# Mutations in a minibinder against a YARHG domain-containing protein

The binder covered a largely helical surface near the N terminus of a YARHG domain-containing protein from Phyllobacteriaceae. This surface mixed aliphatic and aromatic side chains with polar and acidic ones, and the 90-residue binder met it with its first two helices.

Target sequence: MNQFTKANLRQLSCENLWYVRNSIFAENGYCFRTKRAQSYFDNAGCWVSDQAQVKLSLIERQNVGSIVQVEGERGCPK

Starting binder: DNSGKPPRLRVAIYAVEIARSMAKSLIAAGAGVPEGSFDVNLFIIKYFASRTGSEEFKRVAKRFVKAHERKDAREMLKALEELLEIALAL

Folding the sequences together gives this model.
């Protein structure tokens, strides 16, 4: 995946920002625990139950960080 | 409008709507497609395309990706308008 620009991220809704951030974890095997997350992601084939143990590439870590920053700037619900 | 749709579909519709608005703005300004300006929208659209049962959405999403690779904002807009129509009917 490419490194996202904050200019592009700032065009998105809070729901889209949350979705993209969690999609990165989903693609790396995270098993979601909340009902909200399970309504977007099905956990099929997931294998990591602890979010801190999910292995992200450098670009993925940078993208998560940028998304979190834009979510913070906008006051998106956690 | 989106209230009865599955959350994954709702997210895709919004990403398409935003991308359509951005493409319209670029065309109106006579501007090119800046590098990276659609990357997040592409991510969401591709992710939905990979998981949807709609073959029509998959085909038009591929056209959108190809148009973006060519930096062709008019073909991007055409594909995005079709994607929106397809997604709203799902």
């Amino acid at each position: 995946m490419n490194q996202f620009t904050k200019a592009n991220l700032r065009q998105l809704s809070c729901e889209n920002l949350w979705y993209v951030r969690n999609s990165i974890f989903a693609e790396n095997g995270y098993c979601f625990r909340t009902k909200r997350a399970q309504s977007y992601f099905d956990n099929a084939g997931c294998w990591v139950s602890d979010q801190a143990q999910v292995k992200l590439s450098l670009i993925e870590r940078q993208n998560v960080g940028s998304i979190v920053q834009v979510e913070g700037e906008r006051g998106c619900p956690k | 409008d989106n209230s009865g749709k599955p959350p994954r579909l709702r997210v895709a519709i919004y990403a398409v709507e935003i991308a359509r608005s951005m493409a319209k703005s670029l065309i109106a300004a006579g501007a090119g497609v800046p590098e990276g300006s659609f990357d997040v929208n592409l991510f969401i659209i591709k992710y939905f395309a990979s998981r949807t049962g709609s073959e029509e959405f998959k085909r038009v999403a591929k056209r959108f990706v190809k148009a973006h690779e060519r930096k062709d904002a008019r073909e991007m807009l055409k594909a995005l308008e079709e994607l929106l129509e397809i997604a709203l009917a799902l």

Nothing was measured in the laboratory; all structures and outcomes were computed. A script chose the mutations, and each design was built on and compared with the reference, the best binder up to that point.

## 1. S37N

Binder S37, in helix 2, formed a backbone hydrogen bond with target N8. The S37N variant was predicted to perform on par with the reference, which stayed in place. Asparagine kept the bond, as expected for an interaction made by the main chain.

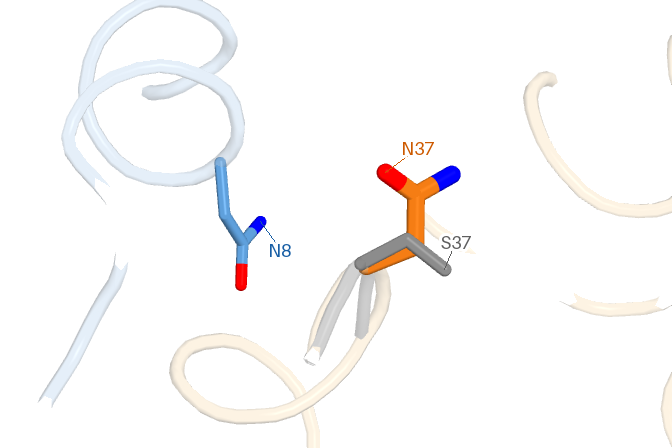
S37N near target N8, with the old side chain gray, the new one orange and target residues blue. Only one of the repeated predictions is pictured each time, with dashes for its possible hydrogen bonds; the text follows the consensus of the predictions, so the two can differ.

## 2. R10H+V40M

Binder R10, in helix 1, formed a salt bridge with target E15 and a hydrogen bond with target Y40. Binder V40, in helix 2, packed against target F4, N8, L9, L12 and V20 and made a backbone hydrogen bond to N8.

The variant was predicted to bind far more weakly and was discarded. No reliable bound arrangement emerged. Histidine is shorter than arginine and mostly uncharged, while methionine is longer than valine, so either could have disrupted the interface.

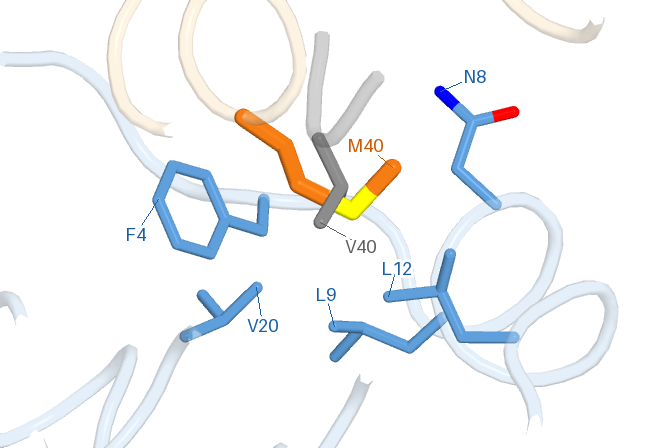
V40M with target F4, N8, L9, L12 and V20.

## 3. R10L

Leucine replaced binder R10, the partner of target E15 and Y40. Predicted affinity diminished, and the reference was kept.

L10 made no persistent target contact. Binder P7 also lost target S39, although binder Y47 gained target F41. Leucine's side chain can neither pair with a carboxylate nor donate a hydrogen bond, which probably explained the decline.

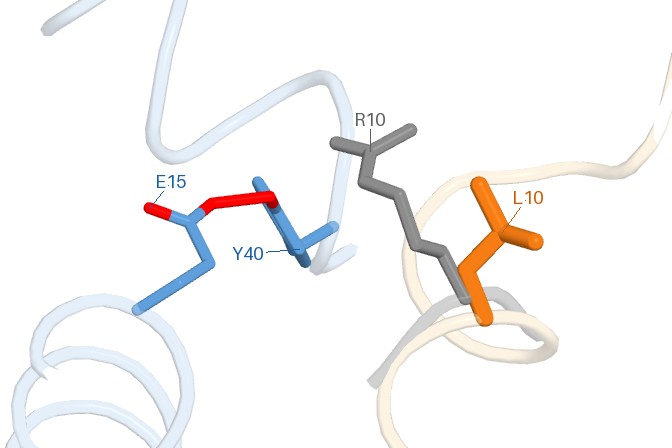
R10L with target E15 and Y40.

## 4. V40Y

Tyrosine replaced binder V40, which sat among target F4, N8, L9, L12 and V20. The variant's modelled binding fell far short of the reference, and it was dropped.

The complex could not be modelled with confidence, leaving no new contacts to interpret. A large aromatic ring was probably too much for a mostly hydrophobic pocket that had held valine.

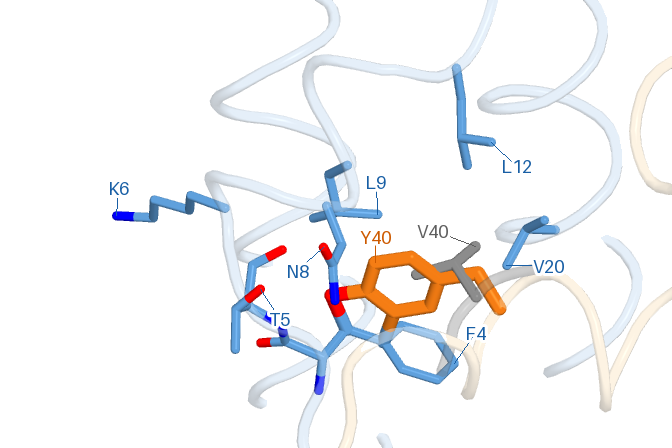
V40Y with nearby target residues, including F4, N8, L9, L12 and V20.

## 5. Y14F+L90Q

Binder Y14, in helix 1, only grazed target S13 and N16, and the C-terminal binder residue L90 had no lasting target contact. With both mutations introduced, the predicted complex was tighter, and this design became the reference.

F14 packed against target L12, S13 and N16, while Q90 still made no lasting contact. Binder R8 gained packing against target Y40, and binder I18 lost target L12. Removing the hydroxyl may have let the ring settle closer, but neither mutation was tested alone, so the gain belonged to the pair.

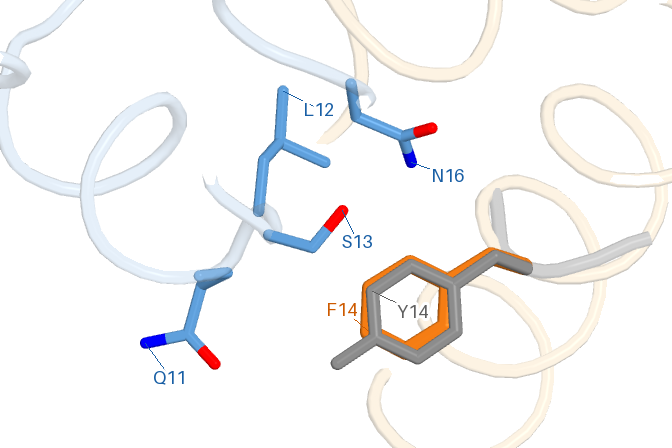
Y14F with target Q11, L12, S13 and N16.

## 6. R10E

Glutamate replaced binder R10, which bonded to target E15 and Y40. The variant was predicted to perform far worse than the reference and was rejected.

E10 found no stable partner. Binder F14 lost target S13, while binder I18 regained target L12. Reversing the charge removed the salt bridge and probably added repulsion from target E15, consistent with a larger penalty than that of neutral leucine.

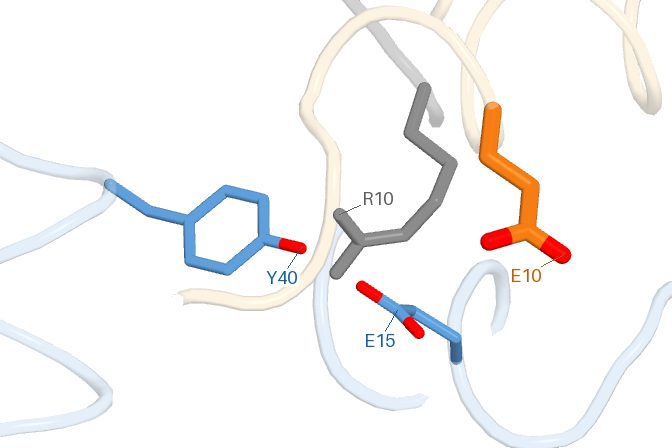
R10E with target E15 and Y40.

## 7. S37G

Glycine replaced binder S37, whose backbone bonded to target N8. The variant and the reference were predicted to bind about equally, so serine stayed. The bond survived complete removal of the side chain, suggesting that the serine hydroxyl contributed little.

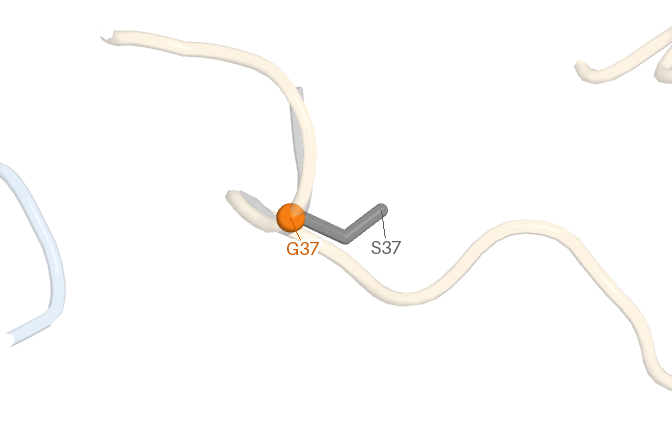
S37G, with no target residue close enough to be drawn.

## 8. V11A+F43I

Binder V11, in helix 1, packed against target E15, Y19 and Y40. Binder F43, in helix 2, covered target M1, F4, V20 and S23. Predicted affinity dropped sharply, and neither mutation was retained.

A11 had only a backbone hydrogen bond to target N16, and I43 reached only target F4 and V20. Binder R10 lost both of its bonds, although binder R8 gained one to the backbone of target S39. Shrinking two hydrophobic side chains probably loosened both helices, but their separate effects were unresolved.

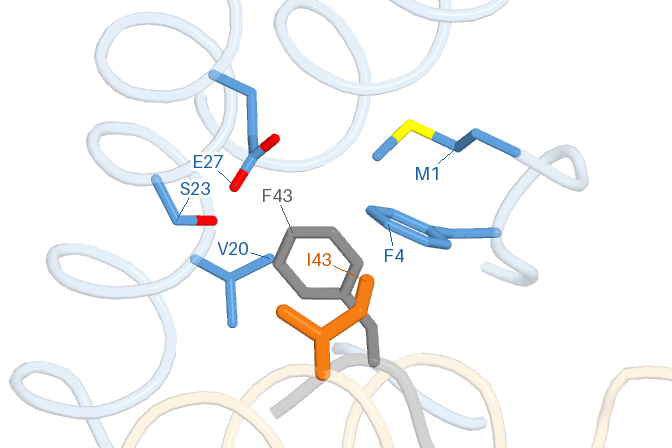
F43I with target M1, F4, V20, S23 and E27.

## 9. P7Y+N41G

Binder P7, in helix 1, rested against target S39 and Y40, and binder N41, in helix 2, hydrogen-bonded to target N8. The variant was expected to bind much less well than the reference and was set aside.

No dependable model of the complex was obtained. Tyrosine may have crowded the site that proline occupied, while glycine removed a polar side chain and may have destabilized helix 2. Neither could be blamed individually.

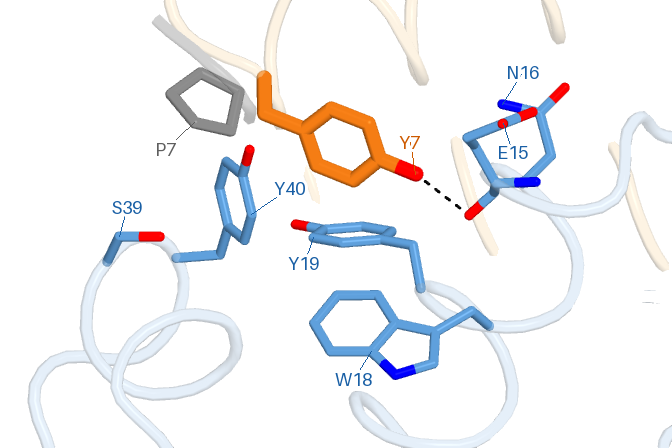
P7Y with nearby target residues, including Y19, S39 and Y40.

## 10. R10E+D39E

Binder R10 engaged target E15 and Y40. Binder D39, in helix 2, hydrogen-bonded to target N2, packed against F4 and made a backbone hydrogen bond to N8. With these mutations, the modelled complex was far weaker, and the reference stood.

E10 again lacked a partner, and binder I44 lost target N16. E39 kept all of the aspartate's contacts and added packing against target N2. R10E alone had caused a large decline, so it could account for this one; the effect of D39E remained uncertain.

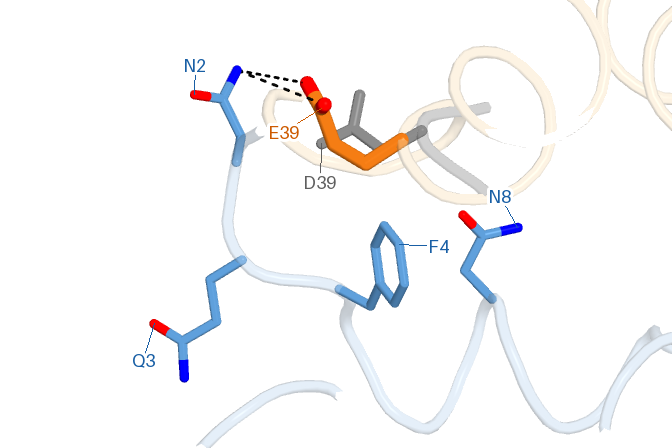
D39E with target N2, Q3, F4 and N8.

## 11. F14W

Binder F14 lay against target L12, S13 and N16. The F14W variant was predicted to perform much worse than the reference and was not adopted.

W14 touched only target N16. Packing was also lost between binder R8 and target Y40, and between binder I44 and target N16. The bulky indole may have fitted poorly and displaced both helices.

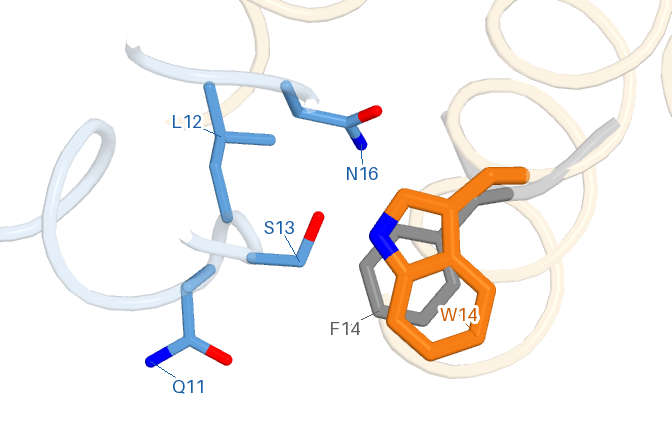
F14W with target Q11, L12, S13 and N16.

## 12. E81D

Binder E81, in helix 4, had no regular contact with the target. The variant was predicted to bind about as well as the reference, which was unchanged. D81 also stayed clear of the target, and shortening an acidic side chain outside the interface apparently mattered little.

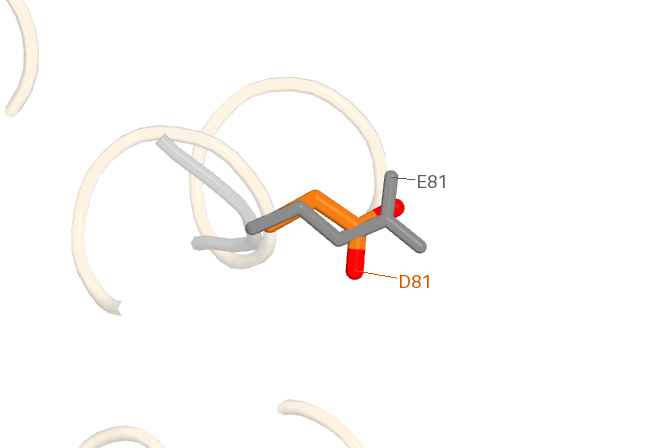
E81D, with no target residue near enough to be shown.

## 13. V40I

Isoleucine added one carbon to binder V40, in the pocket formed by target F4, N8, L9, L12 and V20. Computed affinity fell steeply, and valine was kept.

I40 lost target V20 and its backbone hydrogen bond to target N8. The bonds to N8 from the binder's D39 backbone and N41 also disappeared, as did packing of binder I44 against target N16. Together with V40Y, this suggested a pocket so snug that even slight enlargement pushed helix 2 out of position.

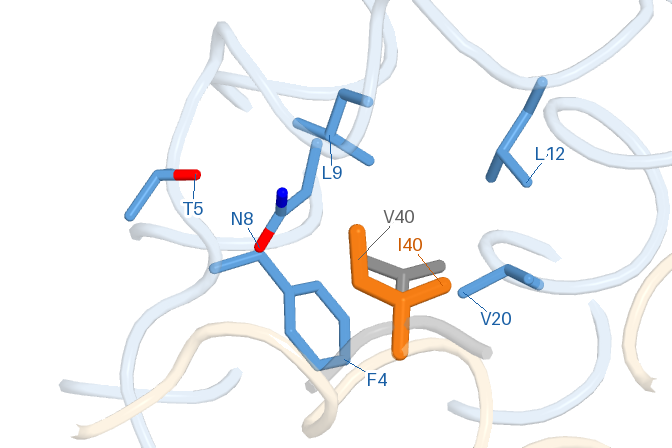
V40I with target F4, T5, N8, L9, L12 and V20.

## 14. I44A

Binder I44, in helix 2, packed against target N16 and V20. The variant's predicted binding was far below that of the reference, and it was discarded.

A44 only brushed target V20, and binder R8 lost its packing against target Y40. Binder I18 gained target L12 and binder F43 gained target I24, but these contacts apparently could not offset the gap left by a methyl group in place of isoleucine.

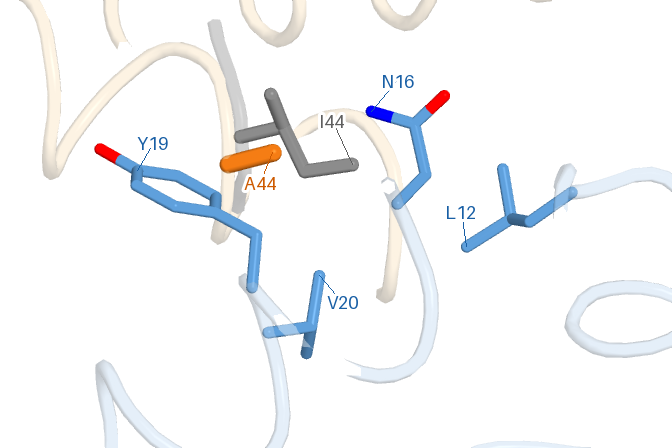
I44A with target L12, N16, Y19 and V20.

## 15. F14K

Lysine replaced binder F14, which contacted target L12, S13 and N16. The complex was predicted to be tighter, and this design became the reference.

K14 packed against target S13 and N16 without forming a salt bridge. Binder V11 gained a backbone hydrogen bond to target N16, and binder I18 recovered target L12. A slender, flexible chain may have let helix 1 seat better than the rings did, consistent with the poor result for tryptophan.

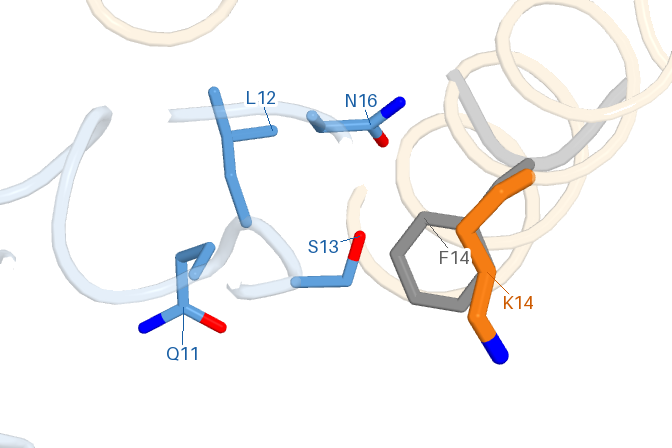
F14K with target Q11, L12, S13 and N16.

## 16. Y47R

Binder Y47, in helix 2, packed against target Y19. The Y47R variant was predicted to perform better than the reference and replaced it.

R47 packed against and hydrogen-bonded to both target Y19 and S23, and it formed a salt bridge with target E27. Binder K14 lost target S13. Arginine probably suited this site because its long chain preserved packing while its charged tip reached two hydroxyl-bearing residues and a carboxylate.

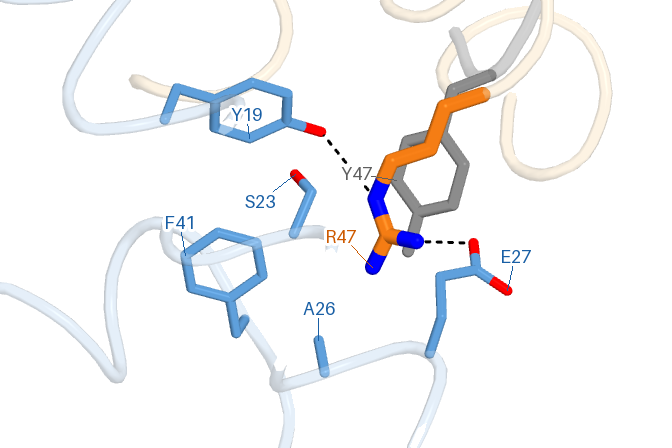
Y47R with target Y19, S23, A26, E27 and F41.

## 17. S37Q

Glutamine replaced binder S37, which made a backbone hydrogen bond to target N8. Predicted affinity was essentially retained, and the reference did not change. Q37 preserved the bond, as asparagine and glycine had, again pointing to a main-chain role.

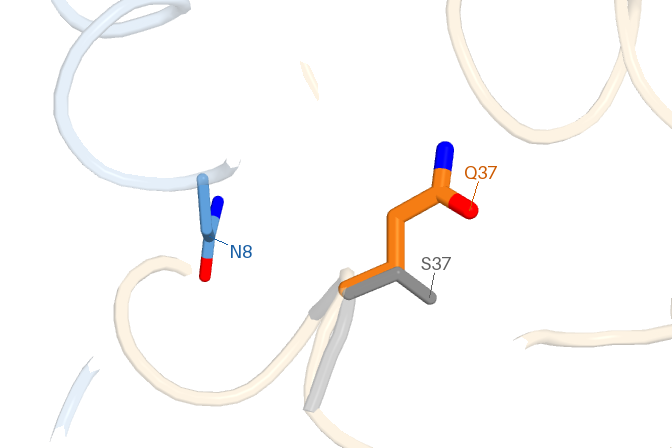
S37Q near target N8.

## Final design and preferences of the target

The best design was design 16, which differed from the start by Y14K+Y47R+L90Q. It was predicted to bind far better than the starting binder, and its interface was modelled with confidence.

Final binder: DNSGKPPRLRVAIKAVEIARSMAKSLIAAGAGVPEGSFDVNLFIIKRFASRTGSEEFKRVAKRFVKAHERKDAREMLKALEELLEIALAQ

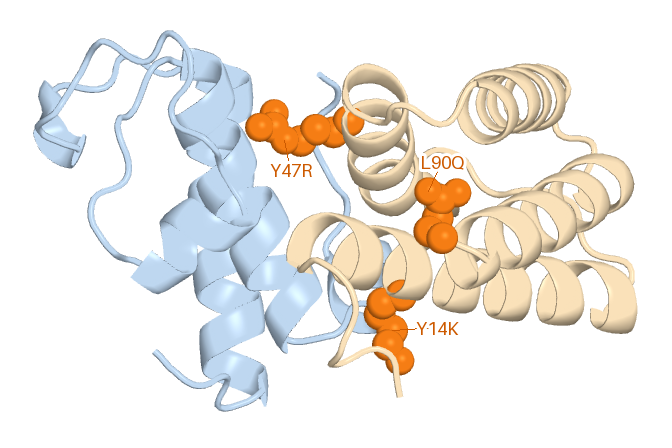
The final complex, with the target pale blue, the binder pale orange and side chains that differ from the start as orange spheres.

The predictions favored a closely fitted hydrophobic center on binder helix 2. Position 40 needed valine, as both larger residues tested alone fared much worse, and position 44 needed more bulk than alanine. Binder V11 and F43 added packing, although they were only mutated together, as were P7 and N41. Target N8 held hydrogen bonds from binder N41 and the backbones of binder residues 37, 39 and 40.

Around this center, the predictions favored arginine facing the target's acids: binder R10 at E15 and R47 at E27, which binder R51 also engaged in the final model. Binder position 14 did best with flexible lysine, while positions 37 and 81 tolerated every substitution tried. The changes to avoid were added bulk at binder position 40, tryptophan at 14, truncation at 44, and loss or especially reversal of the positive charge at 10.